The target was the Mth938-like domain-containing protein from Betaproteobacteria.

Target sequence: MKLQPDKSNAPTINAYDRAWIEVNGVRHEQSLFVSSLPDVPPAAWATGHFEALSASDFSPWAQSGAELILFGSGHKLRFAKPQWLQDLITRGVGVETMDTAAACRTYNILASEGRKVVALLLIES

Starting minibinder sequence: NRREAILREAEALIRIRMKNFFETLLAALREAGGDEEAIREILREHEERFREYMRYIFEYFREKLEQ

Structure prediction before any mutation:
Amino acid sequence: MKLQPDKSNAPTINAYDRAWIEVNGVRHEQSLFVSSLPDVPPAAWATGHFEALSASDFSPWAQSGAELILFGSGHKLRFAKPQWLQDLITRGVGVETMDTAAACRTYNILASEGRKVVALLLIES
Amino acid sequence: NRREAILREAEALIRIRMKNFFETLLAALREAGGDEEAIREILREHEERFREYMRYIFEYFREKLEQ
Repeated sequence: MKLQPDKSNAPTINAYDRAWIEVNGVRHEQSLFVSSLPDVPPAAWATGHFEALSASDFSPWAQSGAELILFGSGHKLRFAKPQWLQDLITRGVGVETMDTAAACRTYNILASEGRKVVALLLIES
Repeated sequence: NRREAILREAEALIRIRMKNFFETLLAALREAGGDEEAIREILREHEERFREYMRYIFEYFREKLEQ
């Protein structure tokens, strides 16, 4: 599915599929984060499946300045476990879980509105 | 104290979840504009996701209180 570019300076998710996500014209085939925070370019995130996630995959974002974390849990909805989110909860940074396609769409909307948002996107093939 | 700490954690998580749910729902509705069918689908999807996540959170904290 292709998405329209927004008018912000934040990275835009241009298109996505089950096995890849395109950000600012660059295709990514591994799980990645996409952020509207300044000087935080898209990069690889998490190295495994949902079952391999841990607090260490989420806690780096607790001091990032993000207002909201979108967790794209892959092709189906699987909620981030509360024990992964302790550092985020302590800092008042919330996590919204949705499937990865929904996270891509929601990220673009929020980033285009100028919100400080980070999408943590699982790609499972 | 242990019970109190668990309940404080639950309150913090629920409060932030409510804020984030509200913000993502409203953003989706703004994007839909006046498209009634899109609005109905957005409301259905967000309601379903909200119910499932709250149920998951309540069970998690209930189990922590039971040890």

All structures and binding effects described here are model predictions and should not be taken as experimental findings.

In the first trial, changing the binder's tyrosine 53 to arginine was predicted to destabilize the complex. Tyr53, in the second helix, had rested against the target's Phe79, and the variant could not be placed on the target with confidence. A flexible, charged side chain was probably a poor replacement for an aromatic ring at this nonpolar contact. The starting design remained the incumbent, the best design so far.

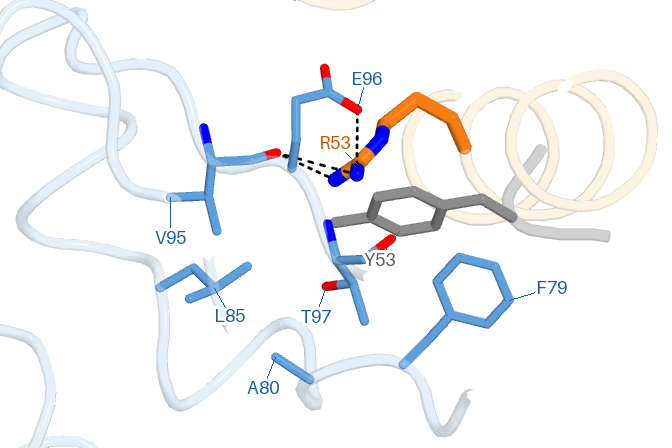
Tyrosine 53 to arginine near Phe79, Leu85 and Val95, with the old side chain gray, the new one orange and target residues blue. Throughout, dashed lines are the polar contacts of just the one model drawn; the text goes by what most predictions agree on, which may be fewer bonds.

Relative to the incumbent, threonine 24 to valine strengthened the predicted association. Both side chains reached from the first helix to the target's Thr106. Valine has nearly the shape of threonine, with a methyl in place of the hydroxyl, and plausibly suited the nearby target leucines better. The substitution was carried forward.

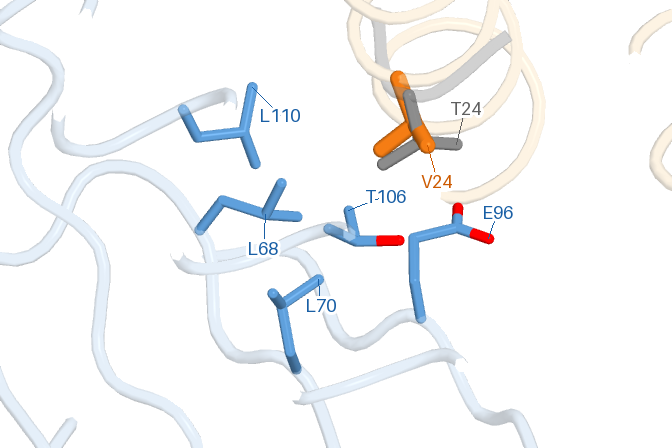
Threonine 24 to valine, with the target's Leu68, Leu70, Thr106 and Leu110.

The binder carrying glutamate 23 to alanine was predicted to bind less well than the incumbent. Glu23, in the first helix, had formed a salt bridge with the target's Arg115, whereas alanine only grazed that residue and Leu110. Loss of the charge pair was the likely cost, and glutamate stayed.

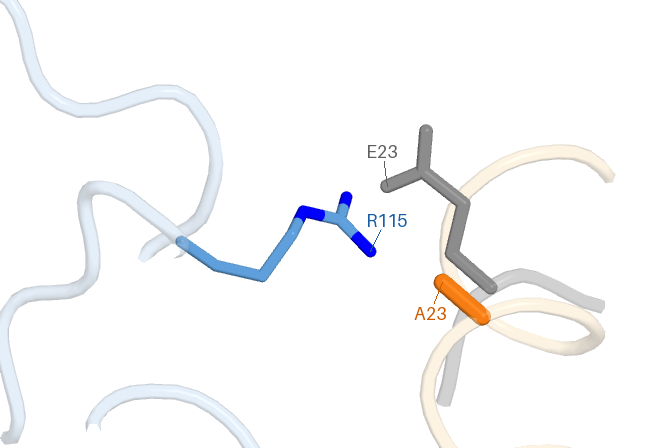
Glutamate 23 to alanine, with the target's Arg115.

Glutamate 52 to tyrosine greatly destabilized the modelled complex and was discarded. Glu52 had leaned from the second helix onto the target's Phe79, but with tyrosine no reliable binding arrangement emerged. Although aromatic rings often pair well, this site may have lacked room for another.

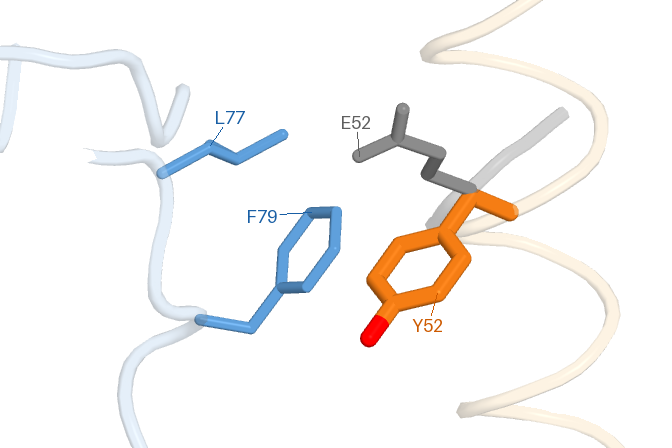
Glutamate 52 to tyrosine, with the target's Leu77 and Phe79.

Compared with the incumbent, glutamate 31 to aspartate tightened the predicted association, and it was kept. This first-helix position lay against the target's Ile109 before and after. The substitution preserved the charge and shortened the side chain by a methylene, but the contacts did not explain the gain.

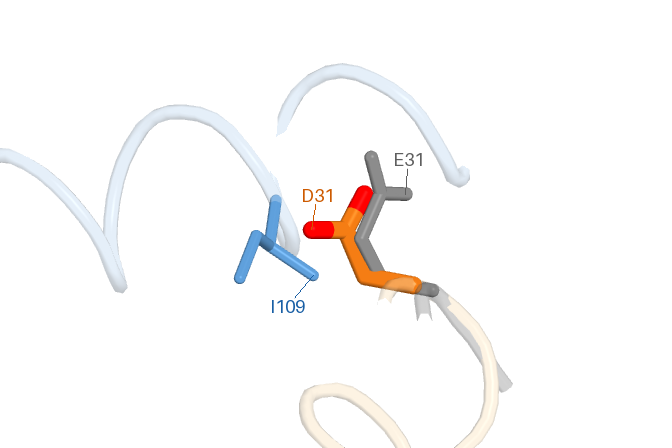
Glutamate 31 to aspartate, with the target's Ile109.

A variant combining arginine 30 to glutamine with arginine 49 to proline fell far below the incumbent in predicted binding. In the first helix, Gln30 could not maintain the salt bridge to the target's Glu113. In the second, Pro49 still met the target's Leu77 but no longer Met98, and the binder's Tyr56 shifted from Phe79 to Lys81 on the target. Proline also tends to disrupt helices. Either substitution could have done the damage, and neither was kept.

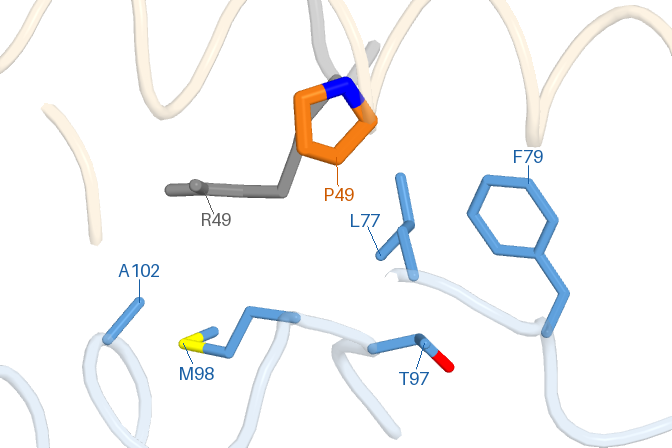
Arginine 49 to proline, with the target's Leu77, Phe79 and Met98.

Isoleucine 16 to lysine, together with glutamate 45 to glutamine, was predicted to destabilize the complex severely. Ile16, in the first helix, had covered the target's Gly92 and Gly94, while Glu45, in the second, had only brushed Ala102 and Arg105. The variant had no dependable placement and was dropped. Glycines leave a shallow surface that a nonpolar side chain can cover, so a charge there was the likelier problem, though the effects were not separated.

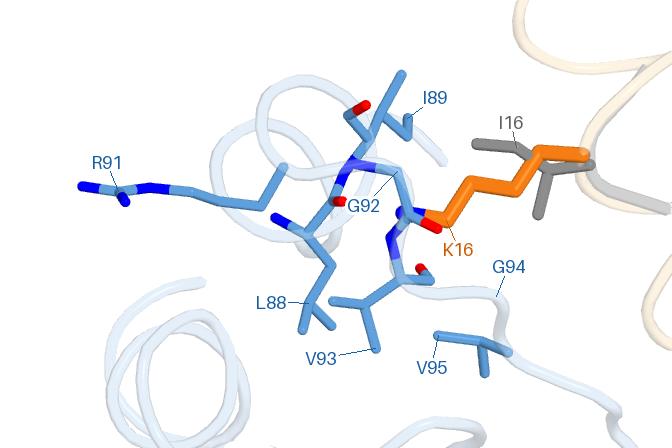
Isoleucine 16 to lysine, overlaid on the earlier design's pose, with the target's Ile89, Gly92, Val93 and Gly94.

Against the incumbent, alanine 28 to tyrosine weakened the computed association. The first-helix alanine had scarcely reached the target's Ile109. Tyrosine lay against Ile109 and Thr106 and hydrogen-bonded to the latter, but the binder's Arg49 lost its contact with the target's Leu77. The large ring may have gained its local contacts at the expense of the fit elsewhere, and alanine stayed.

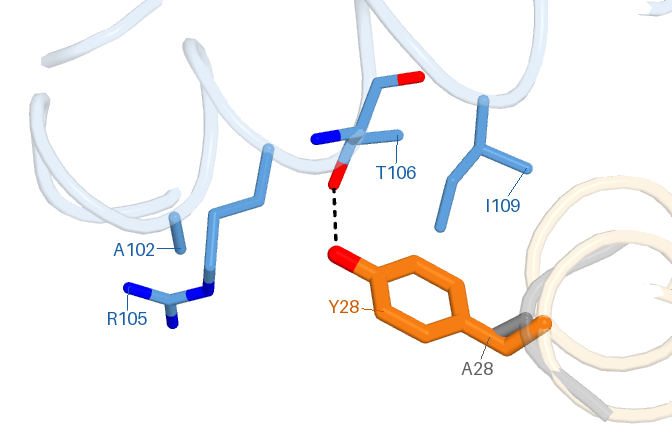
Alanine 28 to tyrosine, with the target's Thr106 and Ile109.

The binder carrying lysine 19 to arginine and asparagine 20 to threonine outperformed the incumbent in predicted binding. In the first helix, Lys19 had made no lasting contact, whereas Arg19 donated a hydrogen bond to the backbone of the target's Gly92. Thr20 retained the asparagine's contact with the target's Leu68, added Gly94 and hydrogen-bonded to Glu96, which the binder's Val24 now also touched. Arginine's guanidinium suits an exposed backbone carbonyl, and threonine offers both a methyl and a hydroxyl, so either could have helped. Both were carried forward.

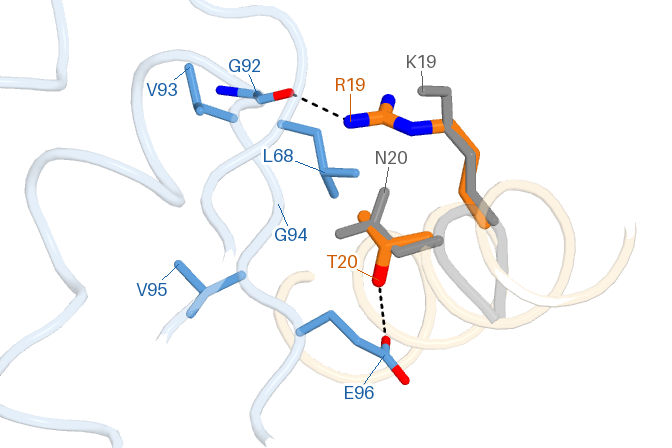
Asparagine 20 to threonine and lysine 19 to arginine, with the target's Leu68, Gly92, Gly94 and Glu96.

Histidine 46 to glutamate destabilized the predicted complex and was set aside. Neither side chain at this second-helix position engaged the target consistently. The target's Glu96 actually gained contacts with the binder's Thr20, Phe21 and Arg49, including a salt bridge to the last, so the contacts left the decline unexplained.

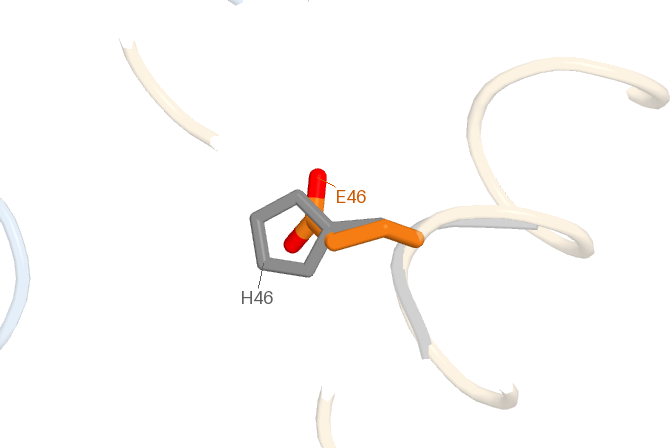
Histidine 46 to glutamate, with no target residue near enough to be drawn.

Relative to the incumbent, arginine 17 to lysine with valine 24 to alanine sharply weakened the predicted association. Within the first helix, Lys17 preserved the salt bridge to the target's Glu96, but Ala24 hardly reached Glu96, against which valine had rested. New contacts from the binder's Thr20, Phe21 and Ala27 did not compensate. The smaller residue 24 may have left a gap, although lysine could also have been a poorer partner than arginine. Neither was retained.

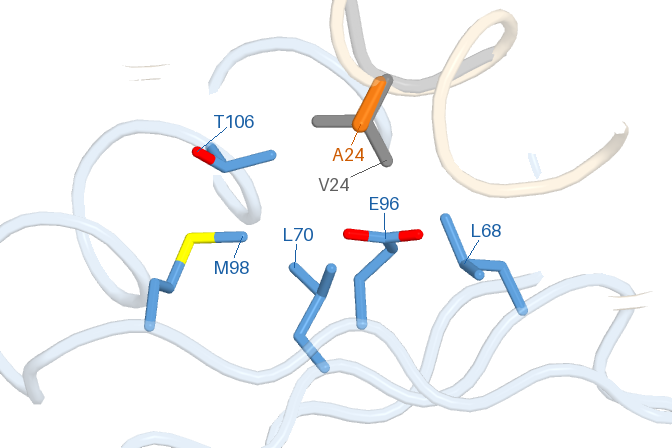
Valine 24 to alanine, with the target's Leu68, Leu70, Glu96 and Thr106.

With phenylalanine 21 to alanine, the binder roughly matched the incumbent in predicted binding. Both side chains at this first-helix position only skimmed the target's Glu96. The binder's Ile16 traded Ile89 for Val93 on the target, and Thr20 exchanged its hydrogen bond to Glu96 for packing against Val95 and Glu96. The ring apparently contributed little to recognition, and the incumbent stood.

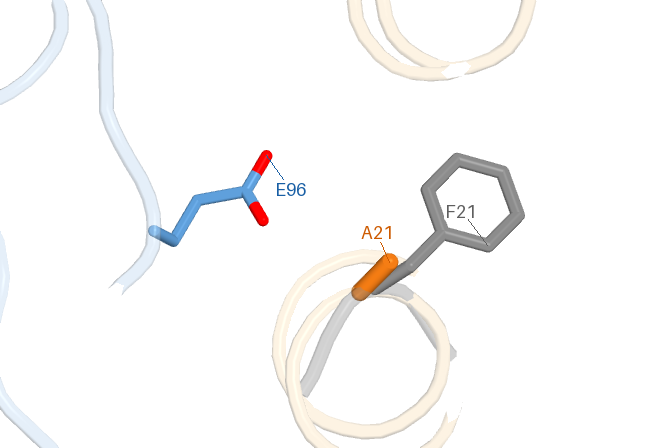
Phenylalanine 21 to alanine, with the target's Glu96.

Arginine 49 to methionine was predicted to destabilize the complex greatly and was discarded. Arg49 had lain across the target's Leu77 and Met98, whereas methionine made only glancing contact with these, Phe79 and Thr97. Nonpolar neighbours thus did not guarantee that a nonpolar residue would serve, and arginine's reach or charge probably mattered. This single substitution also suggested that losing Arg49 could account for much of the earlier proline variant's decline.

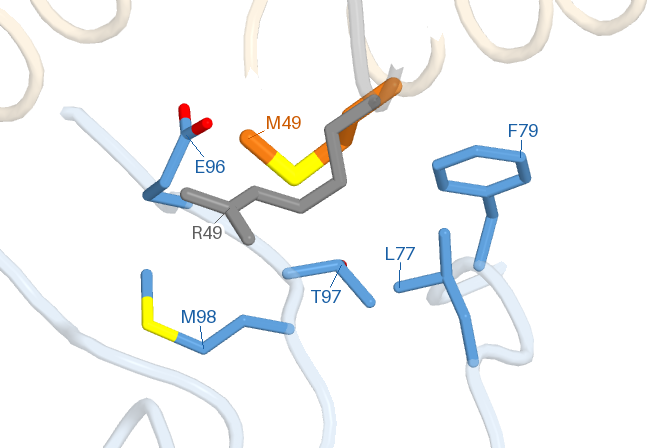
Arginine 49 to methionine, with the target's Leu77, Phe79, Thr97 and Met98.

Compared with the incumbent, leucine 13 to arginine with glutamate 37 to alanine strengthened the modelled association, and both were kept. Arg13, in the first helix, retained leucine's packing against the target's Pro82 and Ile89 while adding hydrogen bonds to Gln86 and the Pro82 backbone. The binder's Tyr56 gained a hydrogen bond to the target's Ala80 backbone. Meanwhile, the binder's Glu9 and Thr20 lost their hydrogen bonds to Gln86 and Glu96, and Ile16 left Gly94. Position 37, in the second helix, had no stable target contact in either form. Arginine's nonpolar stem and polar tip therefore offered the likelier explanation, though it was not tested alone.

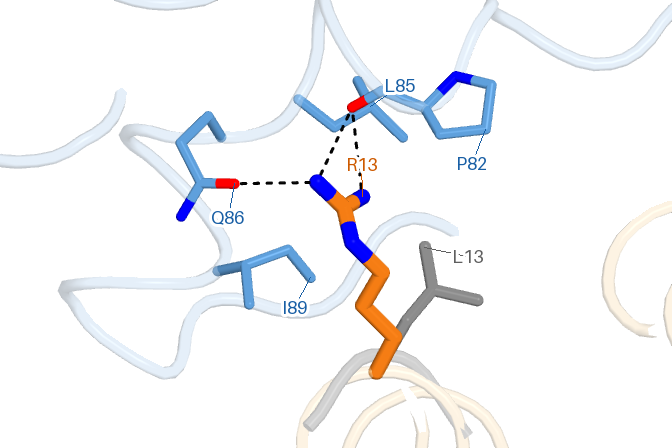
Leucine 13 to arginine, with the target's Pro82, Leu85, Gln86 and Ile89.

The binder carrying arginine 19 to tyrosine and tyrosine 56 to phenylalanine was predicted to bind far less well than the incumbent. Tyr19 gave up the hydrogen bond to the target's Gly92 and merely brushed Arg115. Phe56, in the second helix, stayed on the target's Phe79 but, lacking a hydroxyl, lost the bond to Ala80, along with the Pro82 contact. The binder's Arg13 also released Gln86. The lost hydrogen bonds probably mattered, but the cost could not be apportioned. Both substitutions were dropped.

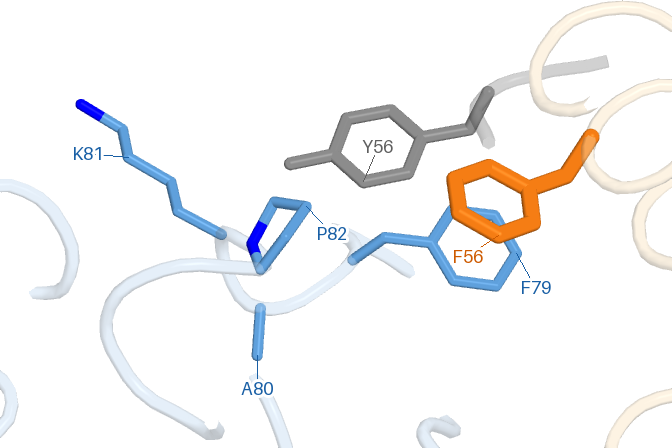
Tyrosine 56 to phenylalanine, with the target's Phe79, Ala80 and Pro82.

Glutamate 9 to aspartate left the predicted stability of the complex essentially unchanged and was not adopted. With Arg13 present, this first-helix position made only marginal contact with the target's Gln86, so shortening it presumably forfeited little.

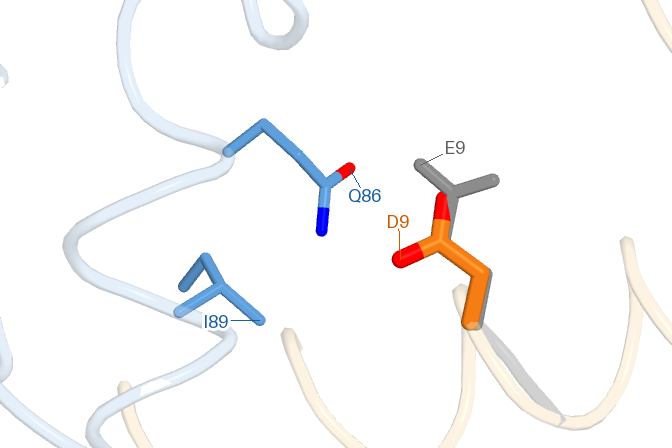
Glutamate 9 to aspartate, with the target's Gln86 and Ile89.

Relative to the incumbent, glutamate 52 to alanine did not appreciably alter the predicted association. Alanine still met the target's Phe79 but not Leu77, while the binder's Ile57 gained contact with the target's Pro82. The carboxylate seemed dispensable, which supported bulk as the earlier tyrosine's drawback. The incumbent was retained.

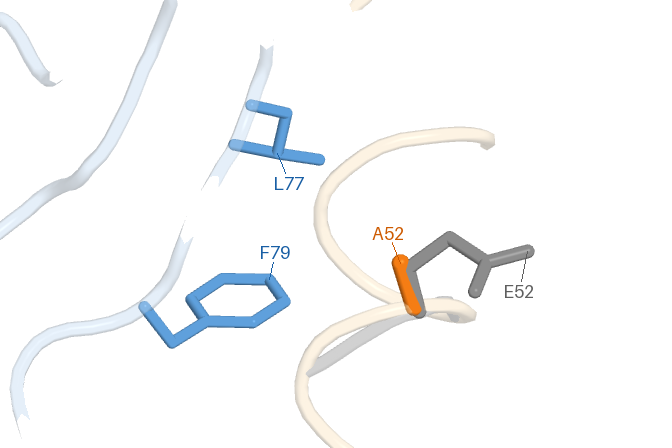
Glutamate 52 to alanine, with the target's Leu77 and Phe79.

A binder combining glutamate 9 to aspartate with alanine 28 to leucine was about level with the incumbent in predicted binding, and did not replace it. Asp9 again only grazed the target's Gln86, while Leu28 settled against Thr106 and Ile109. Since Asp9 alone had been neutral, leucine appeared to be tolerated where the larger tyrosine had not been, though its added contact brought no evident benefit.

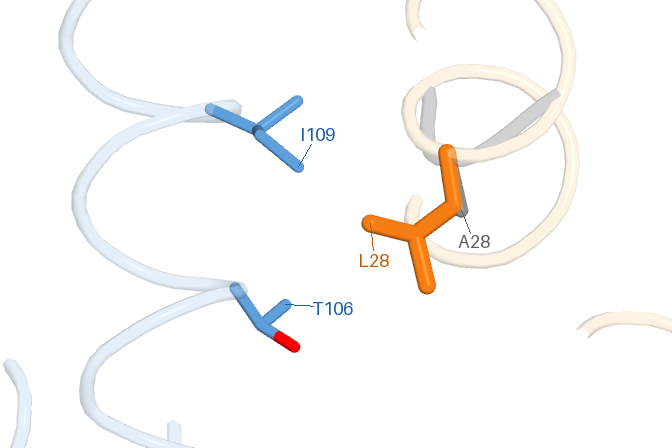
Alanine 28 to leucine, with the target's Thr106 and Ile109.

The best design overall carried Arg13, Arg19, Thr20, Val24, Asp31 and Ala37. It was predicted to bind far better than the starting design, with a confidently modelled interface.

Final sequence: NRREAILREAEARIRIRMRTFFEVLLAALRDAGGDEAAIREILREHEERFREYMRYIFEYFREKLEQ

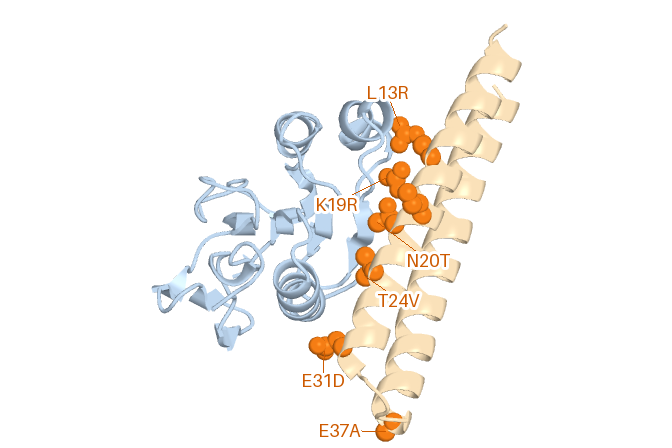
The final complex, with the target pale blue, the binder pale orange and the side chains that differ from the start as orange spheres.

For this target, the predictions favored a first helix that combined close packing with well-placed polar groups. Arginines at binder positions 13 and 19 reached backbone carbonyls at the target's Pro82 and Gly92. Between them, nonpolar Ile16 covered the target's Ile89 and Gly92, and further along, compact, branched Thr20 and Val24 fitted around Leu68, Gly94 and Glu96. The binder's Arg17, Glu23 and Arg30 complemented the target's Glu96, Arg115 and Glu113, respectively, with Glu23 the only one tested alone. Aspartate was preferred to glutamate at binder position 31, beside the target's Ile109.

On the second helix, the predictions favored the long Arg49 across the target's Leu77 and Met98, and tyrosines at 53, 56 and 60 over the target's Phe79 and Pro82, with the Tyr56 hydroxyl available to the Ala80 backbone. Binder positions 9, 21 and 52 tolerated smaller residues. The predictions disfavored tyrosine at 28 or 52, glutamate at 46, arginine at 53, and the loss of Glu23 or Arg49. Paired substitutions also cast doubt on lysine at 16, tyrosine at 19, alanine at 24 and phenylalanine at 56. Extra contacts did not by themselves improve predicted binding, and the favored substitutions preserved the packing their positions already provided.